The binder, a nanobody, covered an acidic patch on shikimate kinase from a Gammaproteobacteria bacterium, where a helix runs through a short loop into a strand, beside the C-terminal helix. Every structure and binding outcome here was computed, not measured.

Target sequence: MNIFIVGPMGSGKSTVGKIISSELFLTFYDTDAEIESRTGASIDWIFDLEGEEGFRKRESGILGELAELNSIVLSTGGGIILSDSNRDTLSSRGTVFYLATPINVQLERTSKDKDRPLLKDGDPGKILEKLHDERVSLYEEVADYVVNTENLSSQEVASEIIKLVKNYG

Starting nanobody: EVQLVESGGGQVETGGSLRLSCQASGSISSIKRMAWFRQRPGKEREFVATIWFYEDYITYGSSVKGRFTISRDNAKSTVYLQMNSLKPEDTAVYYCYAKEPGRSSWGQGTQVTVSS

Predicted complex (target, then binder):
């Protein structure tokens, strides 16, 4: 059983994933954390040195490795679904949960994290709206389930996912 | 295997309405959600609306929210898209989509043309 969590930055994927992994006795991974661990560099620094293209290559490589494992919960970066190959891997190797999160919630959560390369320049609200418009079709396409996180705590979102996995999964 | 058949497309004037239908057949018991996507001329396929069969959770694409309504008739294995206040920008091929664990299915599409 592999549980893959997709969705925009600020949707709570890592927090929700950690709760699920603890309750279901699965191993938790986070694609961004794995990239940082293996390179010894922050995501921000990788973007500065290698650009977005370099980061996306590393992201796809890490996904390919982790998706070969079993009994994991994987929190993924918000742009992981941009690659056709990544969407195929996610869809074929696990159950995909899209955390649908309103822009205002994303904005509040990301304002506390200054290591978000895609939000460095410009109006964060407009950037998040643009990212949503570009990506929502890909999240909806790859997802087995969609969970609206509006007005739900991370514990409540995790409980909903666990219920879905046990009843339908 | 799941088969999806769309109907209800056609030509309508700006401000008009159309109702699309998608009938699912075959091994339908495993379907988790159904959705509508569309492909406008020269554009990538985009999300329009989805209905998730567990608890009837529904979401819409931002360009259609408030004008389109997705609904489901469980007795007939049919999903509908009511399209109101149509605009020329809504001209597209509309595709029915069904998602089941590890598999997705697409209809052949139905043309909607909104004339000014």
């Amino acid at each position: 059983m592999n549980i893959f969590i997709v969705g925009p930055m600020g949707s709570g994927k890592s927090t929700v994933g950690k709760i699920i992994s603890s309750e279901l006795f699965l191993t938790f991974y986070d694609t961004d954390a794995e990239i940082e661990s293996r390179t010894g560099a922050s995501i921000d620094w990788i973007f500065d040195l290698e650009g977005e293209e370099g980061f996306r290559k590393r992201e796809s490589g890490i996904l390919g490795e982790l998706a070969e494992l079993n009994s994991i919960v994987l929190s993924t970066g918000g742009g992981i679904i941009l690659s056709d190959s990544n969407r195929d891997t996610l869809s074929s190797r696990g159950t995909v949960f899209y955390l649908a999160t309103p822009i205002n919630v994303q904005l509040e959560r990301t304002s506390k994290d200054k290591d978000r390369p895609l939000l460095k320049d410009g109006d964060p609200g407009k950037i998040l709206e643009k990212l949503h418009d570009e990506r929502v079709s890909l999240y909806e396409e790859v997802a087995d389930y969609v969970v609206n996180t509006e007005n739900l705590s991370s514990q409540e979102v995790a409980s909903e996912i666990i219920k879905l996995v046990k009843n339908y999964g | 295997e799941v088969q999806l058949v769309e109907s209800g497309g056609g030509q309508v004037e700006t401000g008009g309405s159309l109702r699309l239908s998608c009938q699912a057949s075959g091994s339908i018991s495993s379907i988790k959600r159904m959705a509508w996507f569309r492909q406008r001329p020269g554009k990538e396929r985009e999300f329009v609306a989805t209905i998730w069969f567990y608890e009837d959770y529904i979401t819409y694409g931002s360009s259609v929210k408030g004008r389109f309504t997705i609904s489901r008739d469980n007795a007939k294995s049919t999903v509908y898209l009511q399209m109101n206040s149509l605009k020329p920008e809504d001209t597209a091929v509309y595709y029915c989509y069904a998602k089941e664990p590890g598999r997705s299915s697409w209809g052949q599409g139905t043309q909607v043309t909104v004339s000014s």

Numbering runs sequentially along each chain, without an antibody scheme. Each variant was built on and compared with the reference, the best design up to that point.

## Variant 1: position 97

With lysine in place of the binder's Tyr97, the model expected binding to fall. This CDR3 tyrosine had rested against the target's Glu141 and hydrogen-bonded to its backbone. The variant could not be placed with confidence, which suggested that a complementary charge was a poor substitute for the ring and its hydroxyl.

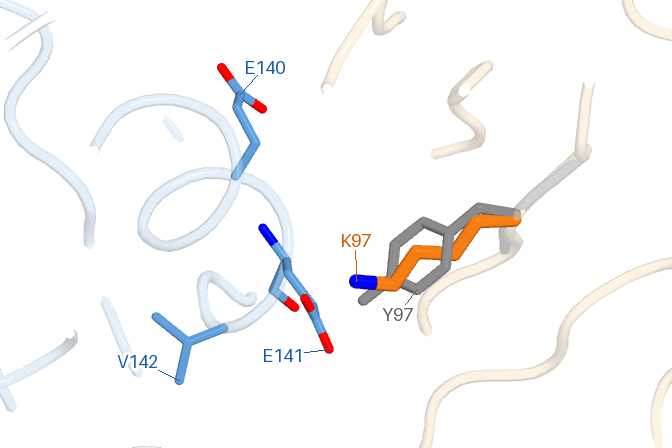
Lysine in place of Tyr97, laid onto the earlier pose near the target's Glu141, with the old side chain gray, the new one orange and target residues blue. Here and below, any dashes link polar atoms that lie close in one sampled model; some don't hold up in repeat predictions, and the text doesn't count them.

## Variant 2: position 50

The variant with histidine in place of the binder's Thr50 was predicted to engage the target less strongly than the reference. Thr50, in CDR2, had only grazed the target's Glu140, and no reliable pose emerged with histidine. So little contact was at stake that the ring's extra bulk seemed the likelier problem.

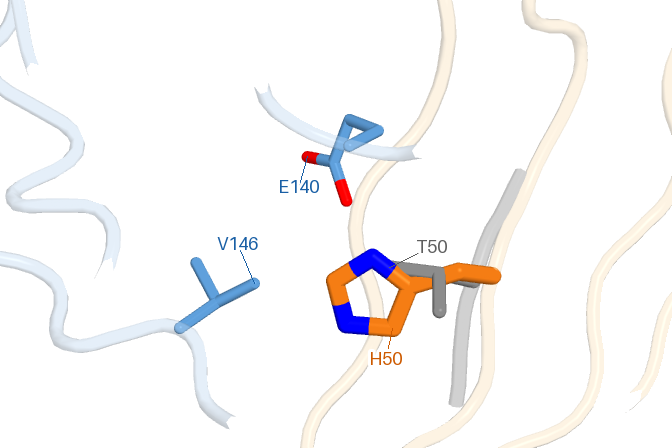
Histidine in place of Thr50, with the target's Glu140 and Val146.

## Variant 3: position 32

Tyrosine in place of the binder's Lys32 hurt predicted binding. The CDR1 lysine had lain along the target's Tyr145 and hydrogen-bonded to the backbone of Tyr168. The variant's placement was uncertain, but a rigid, neutral ring plausibly could not mimic a flexible chain with a charged tip.

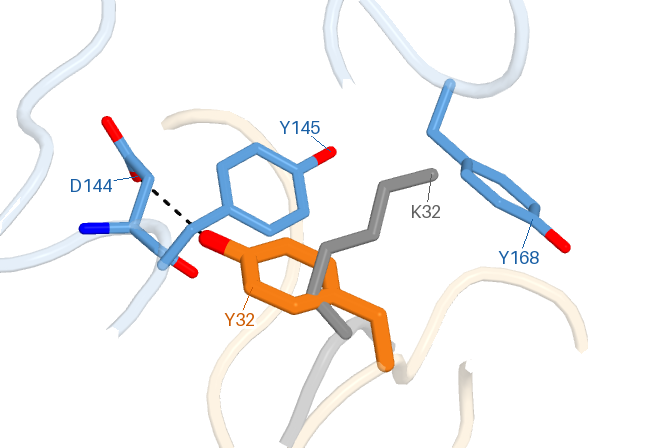
Tyrosine in place of Lys32, with the target's Asp144, Tyr145 and Tyr168.

## Variant 4: positions 50 and 59

Leucine in place of the binder's Thr50, together with serine in place of Thr59, was predicted to come out behind the reference. Both CDR2 threonines had faced the target's Glu140, with Thr59 hydrogen-bonding to it. Leucine offers a carboxylate no polar partner, and serine may hold its hydroxyl less firmly. The model settled on no pose, and the two effects could not be separated.

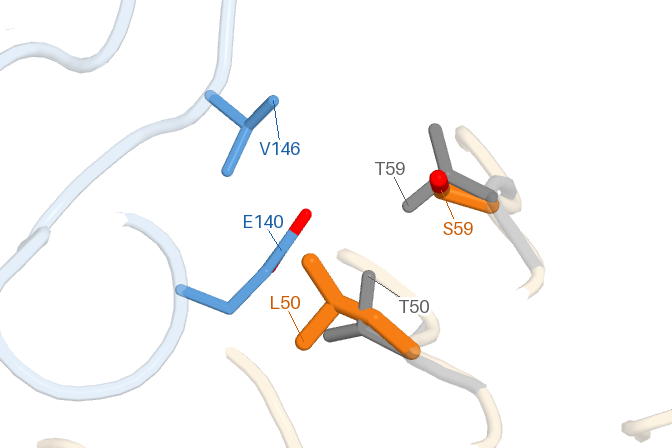
Leucine in place of Thr50 and serine in place of Thr59, laid onto the earlier pose near the target's Glu140 and Val146.

## Variant 5: positions 54 and 97

For histidine in place of the binder's Tyr54 and arginine in place of Tyr97, predicted binding was lower. Tyr54, in CDR2, had leaned on the target's Tyr168, while Tyr97 held Glu141. No dependable complex was found. The result echoed the earlier lysine at 97, although the smaller ring at 54 could also have contributed.

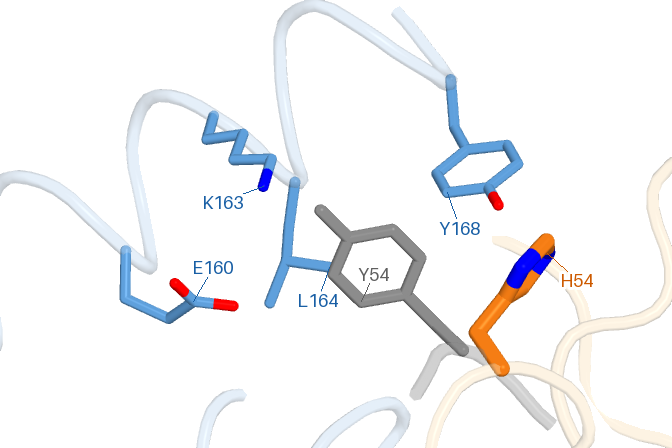
Histidine in place of Tyr54, with the target's Lys163, Leu164 and Tyr168.

## Variant 6: position 50

With lysine in place of the binder's Thr50, the model expected binding to drop. A salt bridge to the target's Glu140, which threonine only brushed, might look attractive, but the variant had no convincing pose. As with histidine and leucine, the side chain may have been too large for the site.

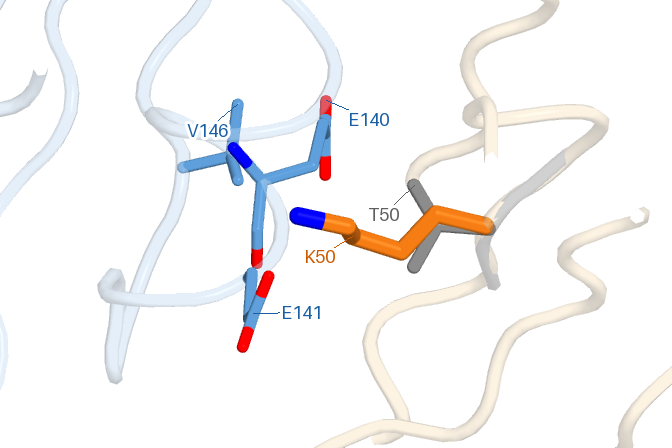
Lysine in place of Thr50, laid onto the earlier pose near the target's Glu140, Glu141 and Val146.

## Variant 7: positions 32 and 52

The variant with arginine in place of the binder's Lys32 and phenylalanine in place of Trp52 was predicted to engage the target far more strongly than the reference. Arg32 kept lysine's contacts, added packing against the target's Asp144 and Tyr168, and hydrogen-bonded to Tyr145. In CDR2, Trp52 had touched the target's Tyr145 and Leu164, whereas Phe52 lay along the stretch from Ala143 to Val146.

The pose shifted, and the binder's Arg33 lost its salt bridge to the target's Glu140 while gaining a hydrogen bond to the Glu141 backbone. Arginine's broad hydrogen-bonding head and a smaller ring may together have allowed a closer fit, but neither was tried alone. Both mutations were carried forward.

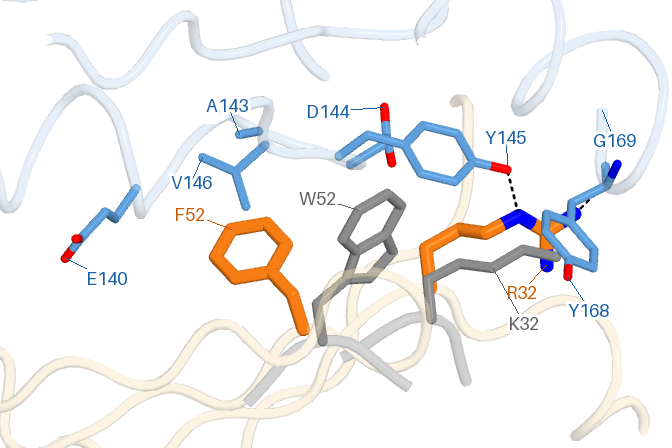
Arginine in place of Lys32 and phenylalanine in place of Trp52, with the target's Ala143 to Val146 and Tyr168.

## Variant 8: position 97

Glycine in place of the binder's Tyr97 hurt predicted binding badly. In the shifted pose, tyrosine made only slight contact with the target's Glu141, so that contact did not explain the size of the loss. With no trustworthy pose to inspect, one possibility was that the ring also supported the nanobody's own binding face.

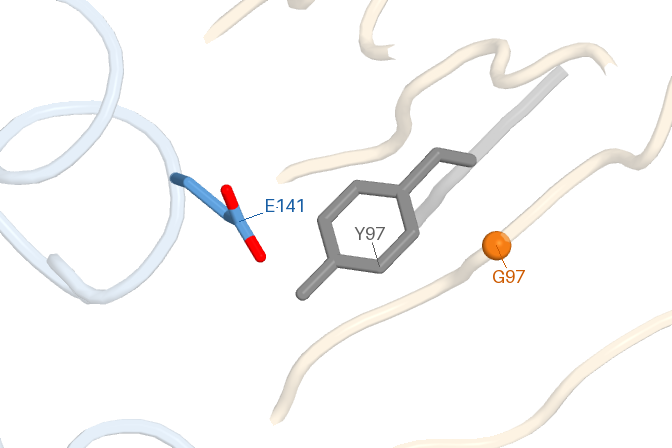
Glycine in place of Tyr97, with the target's Glu141.

## Variant 9: positions 55 and 101

Arginine in place of the binder's Glu55, with tryptophan in place of Pro101, was predicted to finish far behind the reference. Glu55, in CDR2, had packed against the target's Tyr145 and Val146 and hydrogen-bonded to the Val146 backbone. Pro101, in CDR3, had touched the target's Thr95 and Asp144. The model could not dock the variant confidently, and either the charge reversal or the bulkier, less constrained loop could have been responsible.

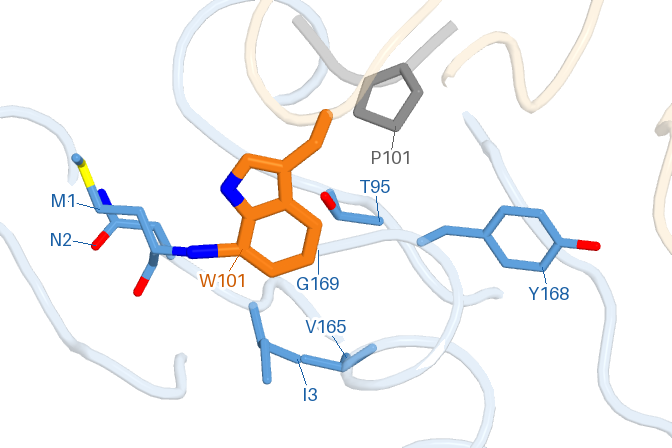
Tryptophan in place of Pro101, with the target's Thr95, Val165 and Tyr168.

## Variant 10: positions 32 and 50

For leucine in place of the binder's Arg32 and arginine in place of Thr50, predicted binding was much lower. Leu32 still packed against the target's Asp144 and Tyr145, but could not make arginine's hydrogen bonds to Tyr145 and the Tyr168 backbone. Arg50 merely skimmed the target's Ser137, Glu140 and Glu141, and the binder's Phe52 lost contact with the target's Tyr145. Polar anchoring was apparently given up for little return, though the blame could not be divided.

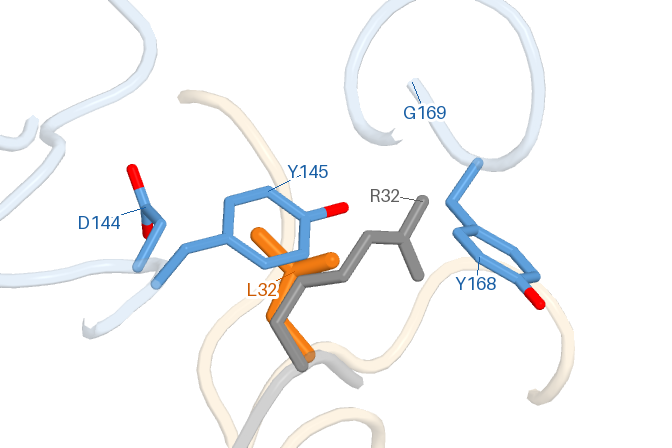
Leucine in place of Arg32, with the target's Asp144, Tyr145 and Tyr168.

## Variant 11: positions 33 and 57

With asparagine in place of the binder's Arg33 and histidine in place of Tyr57, the model expected binding to rise. Arg33, in CDR1, had hydrogen-bonded to the target's backbone at Glu140, Glu141 and Ala143, while the shorter Asn33 did so at Ala143 and Asp144. In CDR2, His57 stayed against the target's Val146 but gave up tyrosine's contact with Ala100 and hydrogen bond to Glu140.

In the binder's framework, Phe37 now packed against the target's Glu141, Arg45 formed a salt bridge with it, and Phe47 met Glu140. The smaller side chains may have let the framework settle onto the helix. Neither mutation was isolated, and both entered the reference.

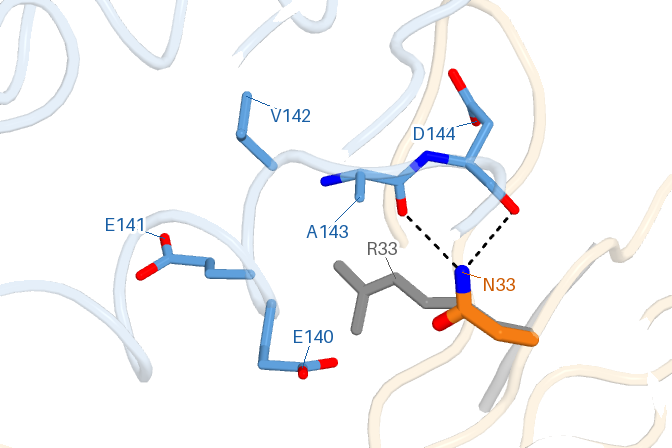
Asparagine in place of Arg33, with the target's Glu140 to Asp144.

## Variant 12: positions 99 and 100

The variant with leucine in place of the binder's Lys99 and histidine in place of Glu100 was predicted to engage the target far less strongly than the reference. Lys99, in CDR3, had formed a salt bridge with the target's Asp144 and a hydrogen bond with Ser91, while Glu100 hardly reached Asp144. No credible pose was found. Losing lysine's charged tip was the likelier cause, although the pairing left that unproven.

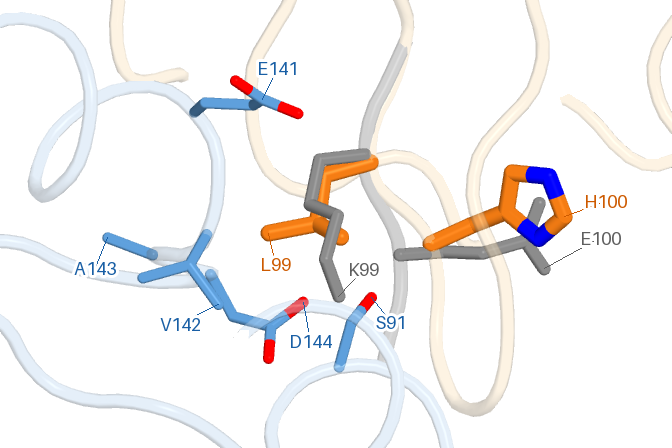
Leucine in place of Lys99 and histidine in place of Glu100, laid onto the earlier pose near the target's Ser91 and Asp144.

## Variant 13: position 52

Tyrosine in place of the binder's Phe52 helped predicted binding. The ring stayed against the target's Asp144, Tyr145 and Val146, and gained a hydrogen bond to Glu140. The binder's Arg32 and Glu55 also formed salt bridges with the target's Asp144 and Lys163, respectively, while giving up backbone hydrogen bonds to Tyr168 and Val146. The hydroxyl was the only chemical change, and probably helped by giving the carboxylate a donor while preserving the packing. This variant became the reference.

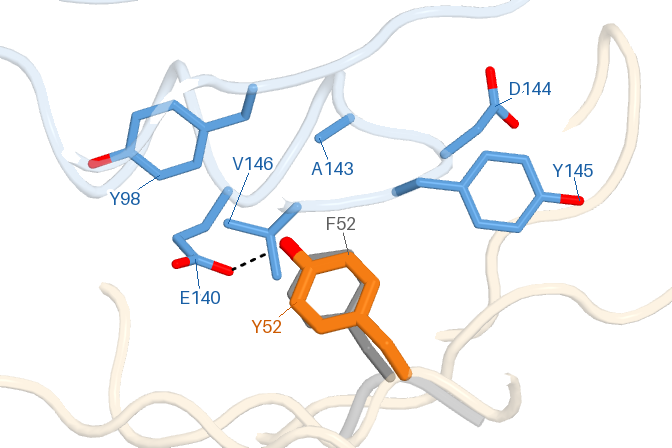
Tyrosine in place of Phe52, with the target's Glu140, Asp144, Tyr145 and Val146.

## Variant 14: positions 52 and 54

Phenylalanine in place of the binder's Tyr52, with threonine in place of Tyr54, was predicted to trail the reference. Phe52 still packed but lost the hydrogen bond to the target's Glu140. Thr54 touched the target's Tyr145 and Tyr168 without tyrosine's reach to Leu164 or its hydrogen bond to the Val146 backbone. Undoing the previous gain could have accounted for the decline, so threonine's share remained unclear.

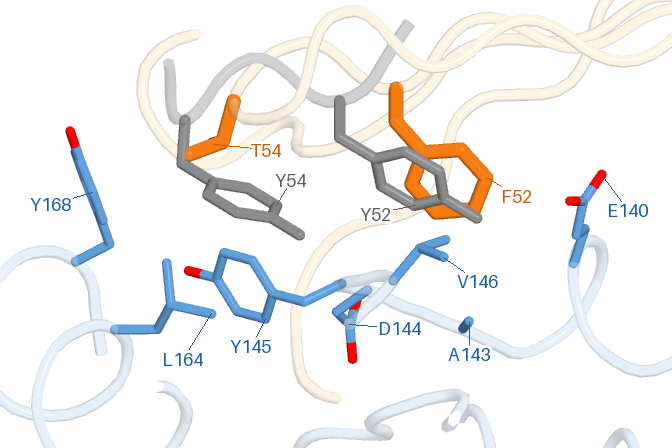
Phenylalanine in place of Tyr52 and threonine in place of Tyr54, with the target's Glu140, Tyr145, Val146, Leu164 and Tyr168.

## Variant 15: position 52

For leucine in place of the binder's Tyr52, predicted binding was much lower. Leucine has neither the hydroxyl that reached the target's Glu140 nor the flat ring that covered Asp144 to Val146, and its pose was unresolved. Since phenylalanine had been tolerated, the ring was probably the greater loss.

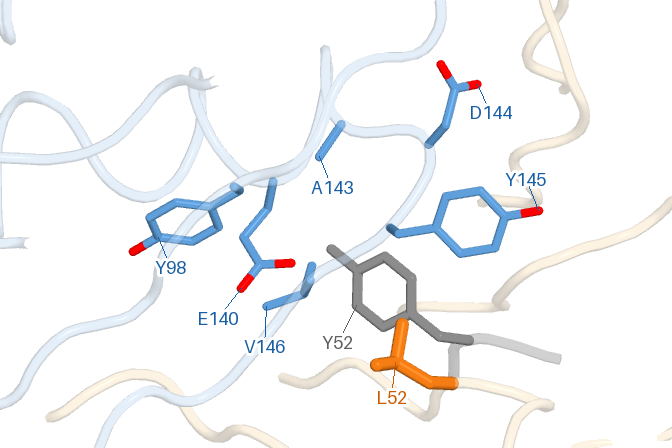
Leucine in place of Tyr52, with the target's Glu140 and Ala143 to Val146.

## What the predictions favor

The best design was variant 13, carrying Arg32, Asn33, Tyr52 and His57. It had a confidently modelled interface and was predicted to bind far better than the starting nanobody.

Final sequence: EVQLVESGGGQVETGGSLRLSCQASGSISSIRNMAWFRQRPGKEREFVATIYFYEDHITYGSSVKGRFTISRDNAKSTVYLQMNSLKPEDTAVYYCYAKEPGRSSWGQGTQVTVSS

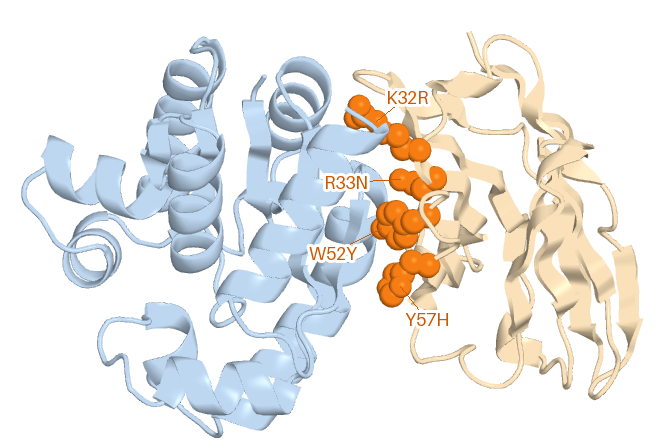
The final complex, with the target pale blue, the binder pale orange and side chains that differ from the start as orange spheres.

The predictions favored hydroxyl donors around the target's Glu140, supplied by the binder's Thr50, Tyr52 and Thr59, and positive partners for the target's Asp144, supplied by Arg32 and Lys99. The binder's Asn33 bonded to the target's loop backbone, and Glu55 paired with the target's Lys163.

Aromatic packing carried the rest. The binder's Phe37, Phe47, Tyr97 and Trp106 covered the target's helix from Ser137 to Glu141. The binder's Tyr52, Tyr54 and His57 lined the target's strand at Tyr145 and Val146, with Tyr54 extending to Leu164 and Tyr168.

The models argued against enlarging the binder's Thr50, removing the ring at 52 or 97, and, less directly, putting neutral hydrophobic residues at 32 or 99. Despite the target's acidity, every variant adding positive charge at 50, 55 or 97 fared worse, so the predictions favored charges only where they fitted a specific partner.